Target, a bacterial DUF4313 domain-containing protein: MKTYDFKGTEVSLNFTSYRNNGALAVEMNTVPDDDSYAVITVNLNSPLQNDTMAFVDENNLPGIGAWLKKHRIAKPLGFIQRSGFCSYELYSFLRHE

Starting binder, a 116-residue nanobody (VHH): QVQLVESGGGLVQPGGRLRLSCAASGFTFSTRLMQWYRQSPGTERELVAAIYPLSGKTDYGDSVKGRFTISRDNAKTTVYLEMNSLKPEDTATYYCSATRLDDEYWGRGTQVTVSS

Here is the predicted structure of the unmutated complex.
């Protein structure tokens, strides 16, 4: 299991999906306790090109975009969508295999 | 069992103030987006305020900015809405919600009535 440092907290990532539409969901859990820490993604219910794409929650996780790039977990696609009070940028999550 | 219980509503004169509370139990409170919504008869439910669980960022609807303040207390598993300078247009049932991934929980609501 790969682990990372996010602002001084050791975390692991869980790649799963939203139940309502199958969209990519990425959770951040603490290590070694495996407790829920945060959800990186947000489900805006927009049709996406493929299952590697997800909007990223910079509002709850300031700096998450730069962190994803630094660790080669995801790259920004430049598409921004507003929902509720906030705007969210679309990322492509990198997968091995 | 999951519960969200709002309290603190009531009848108040224009210009008055109220403090709403939403006590939560039966789920992990500290990781959830907490929001206040309101609804008047014949209208759609309106998002009023939000507070993010990790960043603590707060956001407000335009009609309540500067008058309402959302806050949370993770130790007491409670979210608050401090309402100042109340107007007749603020009359509504106020609901709190708790959201993580697909899971969304709602309270039963508390009535706020602002009348002369």
């Amino acid at each position: 299991m790969k682990t990372y440092d996010f602002k001084g907290t050791e975390v692991s990532l869980n790649f799963t999906s939203y139940r309502n539409n199958g969209a990519l969901a990425v959770e951040m859990n603490t290590v070694p306790d495996d407790d829920s820490y945060a959800v990186i993604t947000v489900n805006l219910n927009s049709p996406l090109q493929n299952d590697t794409m997800a909007f990223v929650d910079e509002n709850n996780l300031p700096g998450i975009g730069a962190w994803l790039k630094k660790h080669r977990i995801a790259k920004p696609l430049g598409f921004i969508q507003r929902s509720g009070f906030c705007s969210y940028e679309l990322y492509s999550f990198l997968r091995h295999e | 069992q999951v519960q969200l219980v709002e309290s603190g509503g009531g009848l108040v004169q224009p210009g008055g103030r109220l403090r709403l509370s939403c006590a939560a139990s039966g789920f992990t409170f500290s990781t959830r987006l907490m929001q206040w919504y309101r609804q008047s008869p014949g209208t759609e439910r309106e998002l009023v305020a939000a507070i993010y669980p990790l960043s603590g960022k707060t956001d407000y609807g335009d009609s309540v900015k500067g008058r309402f303040t959302i806050s949370r207390d993770n130790a007491k598993t409670t979210v608050y809405l401090e309402m100042n300078s109340l107007k007749p247009e603020d009359t509504a049932t106020y609901y709190c919600s708790a959201t993580r991934l697909d899971d969304e929980y709602w309270g039963r609501g508390t009535q706020v009535t602002v009348s002369s």

The nanobody meets a mixed surface of strands and loops. Its CDR2 lies against the target loop carrying N59, N60 and P62 and reaches the strand residues Y37, C86 and Y88, while framework and CDR2 side chains rest on the target's F85. CDR3 covers the target's strand residues Y18, E27 and V39 and the loop residue R19, and CDR1 touches the target's S36. Residues are numbered sequentially along each chain, not by an antibody scheme.

All structures and outcomes here are computed predictions, and none is a laboratory measurement. Each mutant carries one or more swaps in the binder and is compared with the parent, the best design up to that point.

## Mutant 1: S55→Q

With S55→Q in place, predicted binding falls sharply. In the parent, this CDR2 serine hydrogen-bonds to the backbone of the target's N59, uses its own backbone to bond with target N60, and sits against N60 and P62. The mutant yields no reliable bound structure, so its contacts are unknown. Glutamine is also polar but much longer, and probably cannot fit where serine tucks against the loop.

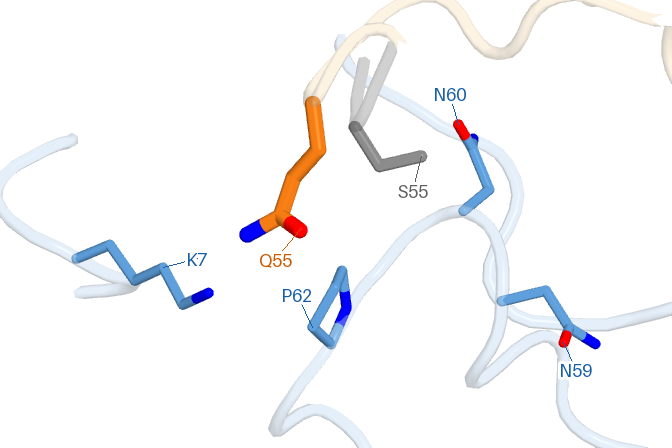
The S55→Q swap near target K7, N59, N60 and P62, with the old side chain in gray, the new one in orange and target residues in blue. Throughout, dashed lines are the polar contacts of just the one model drawn; the text follows the consensus of the predictions, so the two can differ.

## Mutant 2: D102→I

Under D102→I, modelled binding to the target is far worse. The CDR3 aspartate lies against the target's Y18 and R19 and hydrogen-bonds to the R19 backbone. The isoleucine mutant cannot be placed on the target with any certainty. Its side chain accepts no hydrogen bonds and offers no negative charge to the neighbouring arginine, which may explain the loss.

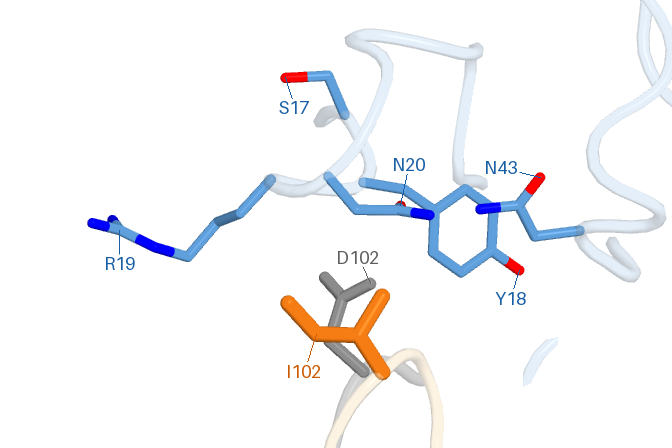
The D102→I swap beside target S17, Y18, R19, N20 and N43.

## Mutant 3: S55→Y

When S55→Y is introduced into the parent, predicted binding declines steeply. Tyrosine keeps a hydroxyl, but holds it at the far end of a large ring, where it is unlikely to reproduce serine's short link to the target's N59 backbone. Again no dependable pose emerges, consistent with there being little room beside the target's N60 and P62.

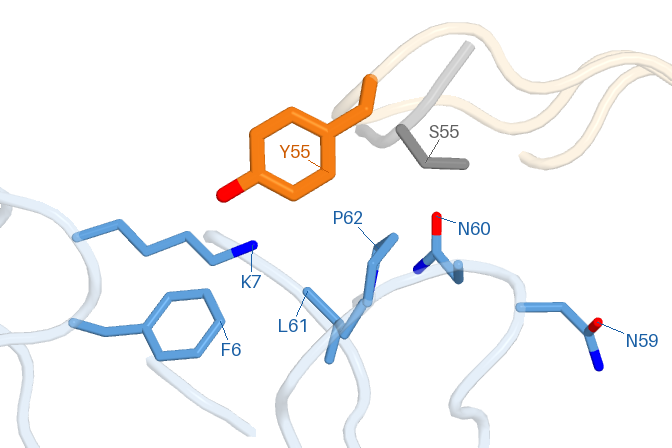
The S55→Y swap with target F6, K7, N59, N60, L61 and P62.

## Mutant 4: D59→G

Computed against the parent, D59→G is positive for binding. The binder's D59, in CDR2, rests on the target's F85, whereas glycine hardly reaches that ring. Meanwhile the binder's K57 gains a hydrogen bond to the target's N59. A carboxylate is a poor partner for a nonpolar ring, so removing it may relieve an unfavourable contact and free the lysine. The swap is carried forward.

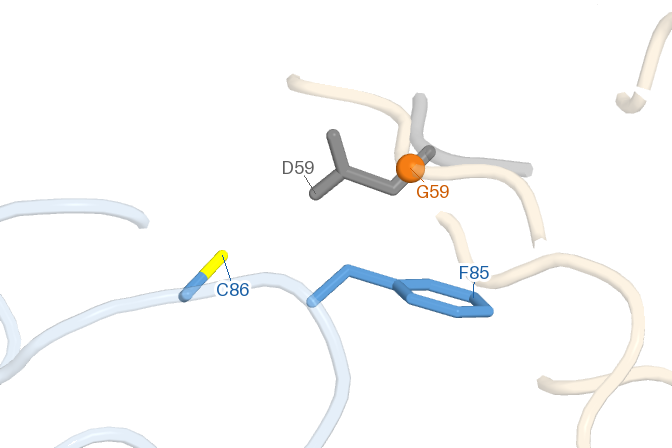
The D59→G swap next to target F85 and C86.

## Mutant 5: D102→Y

The CDR3 swap D102→Y greatly weakens predicted binding. Tyrosine still leans on the target's R19, but aspartate's contact with target Y18 and its hydrogen bond to the R19 backbone are both gone. An aromatic ring can pair well with arginine, yet here it appears a poor substitute for a compact, charged acceptor.

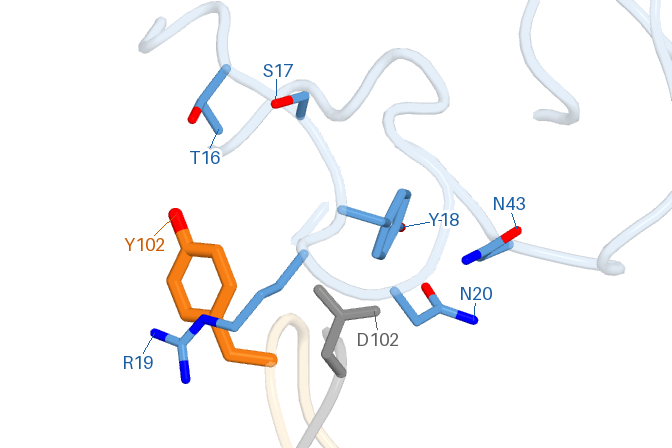
The D102→Y swap with target T16, S17, Y18, R19, N20 and N43.

## Mutant 6: Y52→R and D102→S

With Y52→R and D102→S in place, computed binding drops a long way. In CDR2, the parent's tyrosine lies against the target's N59, N60 and C86 and hydrogen-bonds to Y88. Arginine keeps the N60 contact and the Y88 bond and adds a salt bridge to target D57, but leaves N59 and C86. In CDR3, serine hydrogen-bonds with the target's R19 through side chain and backbone, while losing contact with Y18.

The new polar contacts evidently do not make up for what is lost, perhaps the ring's packing, the aspartate's charge, or both. Neither swap is tested alone.

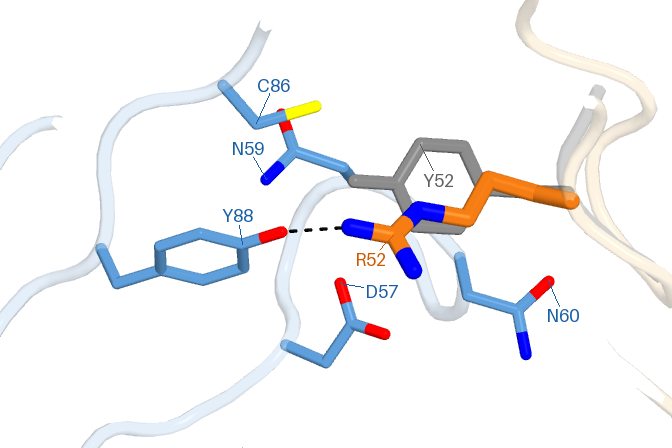
The Y52→R swap among target D57, N59, N60, C86 and Y88.

## Mutant 7: L54→V

Under L54→V, binding is predicted to be better. Like leucine, valine at this CDR2 position touches the target's Y37 and L61 and keeps a backbone hydrogen bond to N60, and it now also packs against N60. The shorter branched side chain plausibly lets the loop sit more snugly while preserving its hydrophobic contacts. This mutant, carrying G59 and V54, becomes the parent.

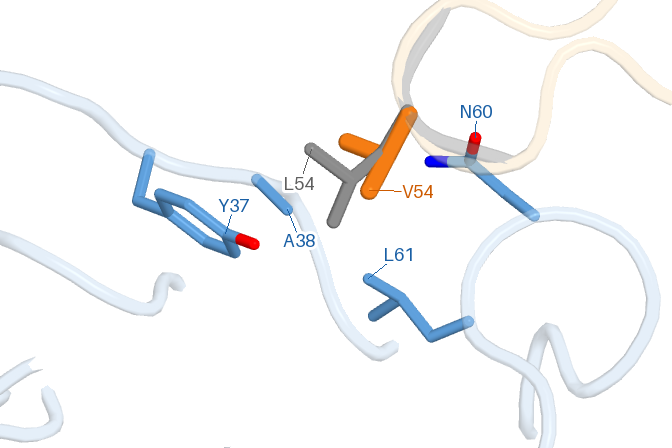
The L54→V swap beside target Y37, A38, N60 and L61.

## Mutant 8: T31→G

When T31→G is introduced into the parent, modelled binding declines. Threonine provides CDR1's foothold on the target by resting against S36, and glycine makes no lasting contact. That small patch of packing seems to matter, although glycine may also loosen the loop.

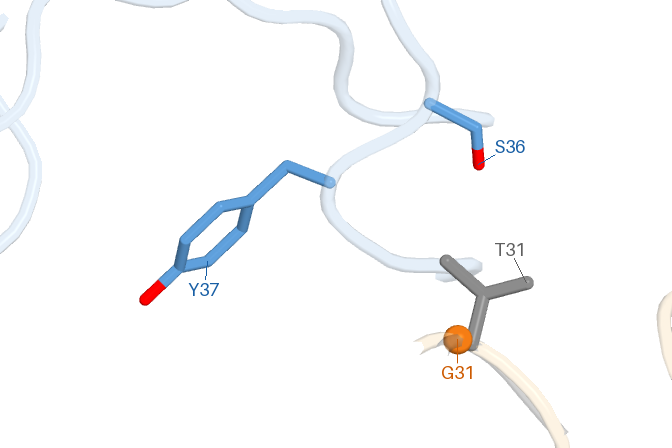
The T31→G swap near target S36 and Y37.

## Mutant 9: D102→N

Computed against the parent, D102→N is negative for binding. Asparagine keeps the contacts with the target's Y18 and R19 and the bond to the R19 backbone. It adds a hydrogen bond to the backbone of target S17, and its own backbone bonds with R19. Elsewhere, the binder's T31 loses touch with target S36.

Since the two side chains are nearly the same shape, the decline suggests that negative charge near R19 is worth more than extra neutral bonds, though the lost CDR1 contact may contribute. The penalty is milder than with isoleucine or tyrosine, as would be expected for a closer mimic.

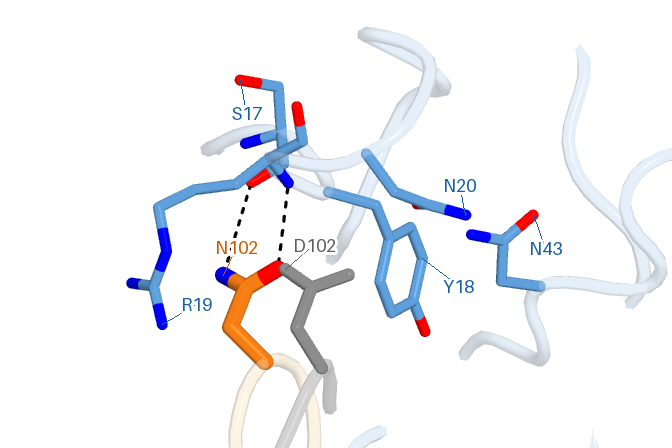
The D102→N swap with target S17, Y18, R19, N20 and N43.

## Mutant 10: G59→F

The CDR2 swap G59→F weakens predicted binding. Where glycine only grazes the target's F85, phenylalanine presses against target N59, F85 and C86, and the binder's K57 loses its hydrogen bond to N59. More contact does not help here. Both aspartate and phenylalanine fare worse than glycine, which suggests that a side chain at this position, charged or not, gets in its neighbours' way.

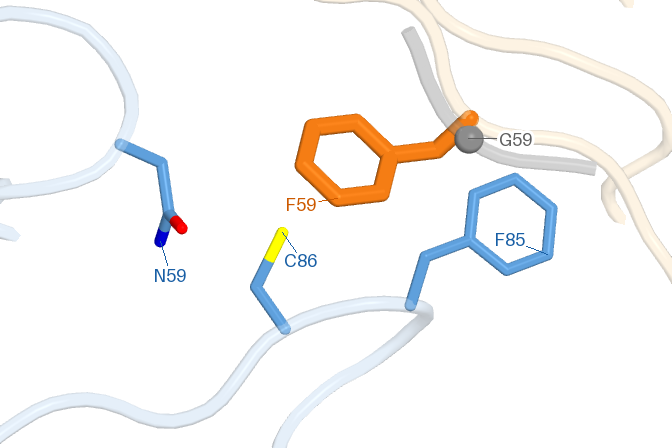
The G59→F swap against target N59, F85 and C86.

## Mutant 11: G59→D and R100→F

With G59→D and R100→F in place, predicted binding falls. The restored aspartate returns to the target's F85, and the bond from binder K57 to target N59 disappears. In CDR3, R100 forms a salt bridge with the target's E27, hydrogen-bonds to S36 and lies against V39. Phenylalanine touches the same residues but makes neither polar interaction.

Leaving E27 without its partner is plausibly costly. However, aspartate at 59 has already fared worse than glycine, so the decline cannot be assigned to R100→F.

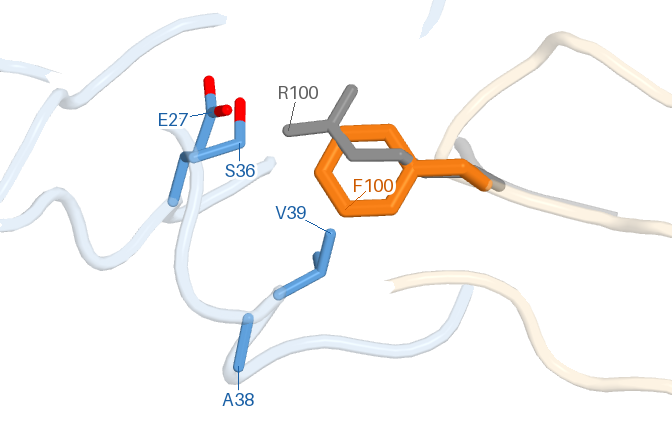
The R100→F swap with target E27, S36, A38 and V39.

## Mutant 12: S55→I

Under S55→I, computed binding is much worse, and no trustworthy complex is obtained. Isoleucine is branched close to the backbone and has no hydroxyl to offer the target's N59. Polar, aromatic and aliphatic replacements have now all fared badly, pointing to a need for serine's small size, probably together with its hydrogen bond.

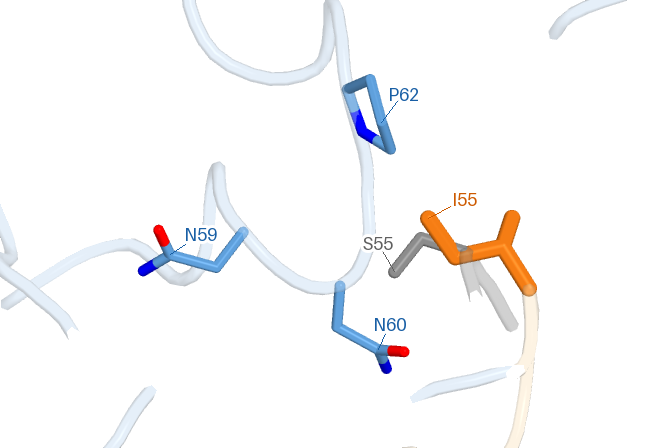
The S55→I swap beside target N59, N60 and P62.

## Mutant 13: V54→N

When V54→N is introduced into the parent, predicted binding declines severely. The binder adopts a different pose, in which asparagine hydrogen-bonds to the backbone of the target's D34 and valine's contacts with Y37, N60 and L61 are gone. Both leucine and valine support the original pose, so a nonpolar side chain against Y37 and L61 probably helps hold CDR2 in place.

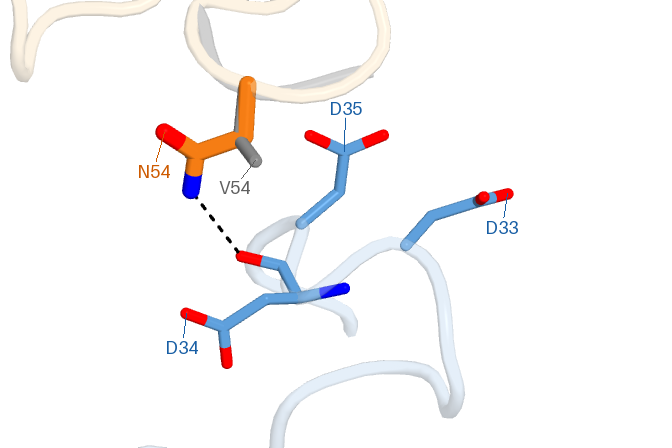
The V54→N swap near target D33, D34 and D35, with the old binder laid onto the new pose.

## Mutant 14: Y52→W and L101→M

Computed against the parent, Y52→W with L101→M is positive for binding. In CDR2, tryptophan keeps tyrosine's packing on the target's N59, N60 and C86 and extends to F85, giving up the hydrogen bond to Y88. In CDR3, methionine keeps leucine's contacts with the target's Y18, E27 and V39 and also reaches A25. The bond from binder K57 to target N59 is lost, so it is evidently dispensable in this design.

The broader ring and the longer, flexible chain may each cover the target more fully, but their contributions cannot be separated. Both swaps are carried forward.

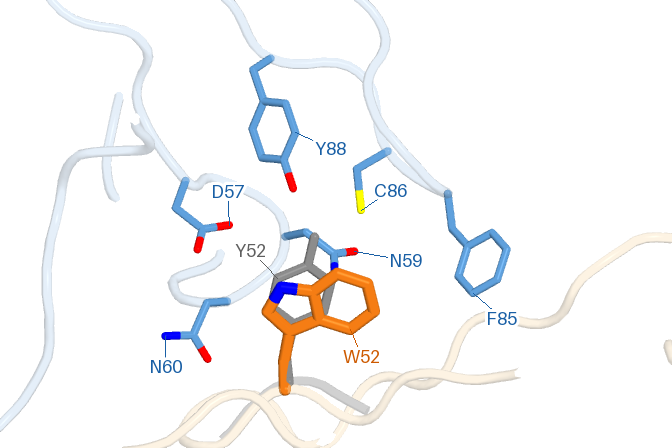
The Y52→W swap among target D57, N59, N60, F85, C86 and Y88.

## Mutant 15: S55→L and G59→F

Together, the CDR2 swaps S55→L and G59→F greatly weaken predicted binding. No convincing pose is found, so the contacts of neither new side chain can be read. Leucine removes serine's hydroxyl from the target's N59–P62 loop, and phenylalanine adds bulk near F85. G59→F alone gave a milder decline and still docked, which makes S55→L the likelier main cause, though that comparison involves an earlier parent.

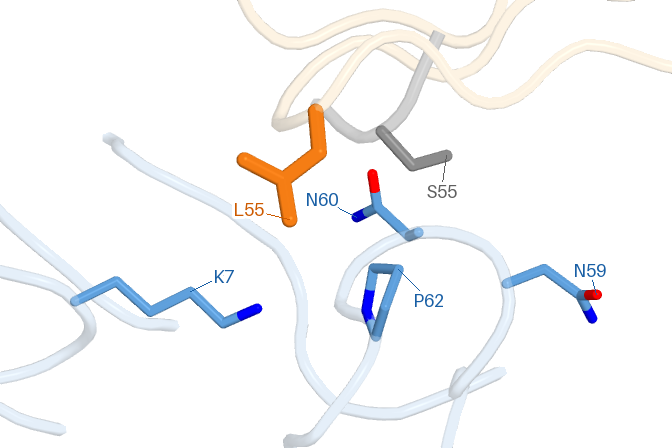
The S55→L swap with target K7, N59, N60 and P62.

## Mutant 16: P53→T and D102→Y

With P53→T and D102→Y in place, modelled binding falls steeply. In CDR2, threonine trades proline's packing on the target's N60 for a backbone hydrogen bond to it. In this parent, D102 forms a salt bridge with the target's R19 as well as bonding to its backbone. Tyrosine loses both, while still touching Y18 and R19.

Other contacts shift too. The binder's R32 gains packing on target V42 and a salt bridge to D57, while binder T31 and R100 lose their links to target S36 and binder W52 leaves F85. D102→Y alone was already very damaging, so the effect of P53→T remains unclear.

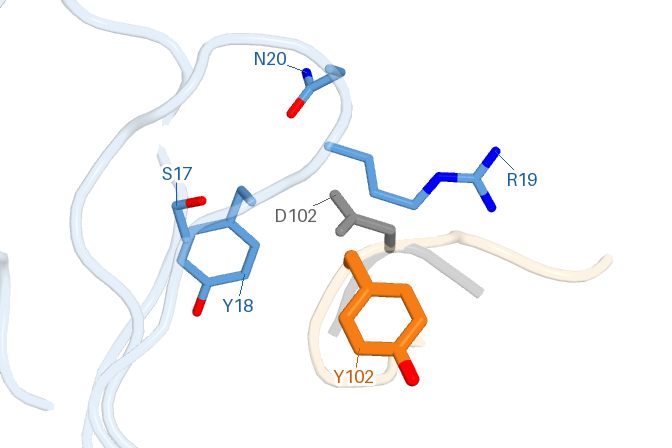
The D102→Y swap beside target S17, Y18, R19 and N20.

## The final design

The best design overall is mutant 14, which carries Y52→W, L54→V, D59→G and L101→M. It is predicted to bind far better than the starting nanobody, and its interface is modelled with confidence.

Final sequence: QVQLVESGGGLVQPGGRLRLSCAASGFTFSTRLMQWYRQSPGTERELVAAIWPVSGKTGYGDSVKGRFTISRDNAKTTVYLEMNSLKPEDTATYYCSATRMDDEYWGRGTQVTVSS

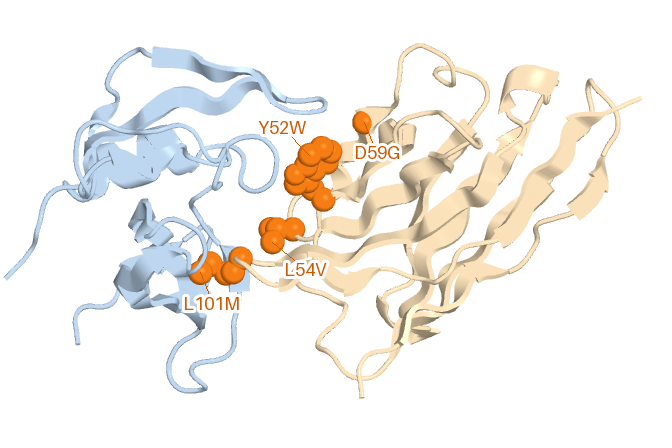
The whole final complex, with the target in pale blue, the binder in pale orange and the side chains that differ from the start as orange spheres.

## What the target wants

The predictions favour a CDR2 fitted closely to the target's N59–P62 loop. They call for serine at binder position 55, a compact hydrophobic residue such as valine at 54 against the target's Y37 and L61, and glycine at 59 beside F85. The best design also has a broad aromatic ring at 52 and methionine at 101, the latter over the target's Y18, A25 and V39, although these are supported only as a pair.

In CDR3, the predictions favour aspartate at 102, facing the target's R19. The binder's R100 and D103 form salt bridges with target E27 and R19 and are reasonable to keep, though neither is tested alone. In CDR1, threonine at 31 is preferred to glycine for its contact with target S36.

The changes to avoid, by these predictions, are larger side chains at 55, asparagine at 54, aspartate or phenylalanine at 59, and neutral replacements at 102. A new hydrogen bond or salt bridge is not enough on its own, since several mutants gain one and are still predicted to bind worse.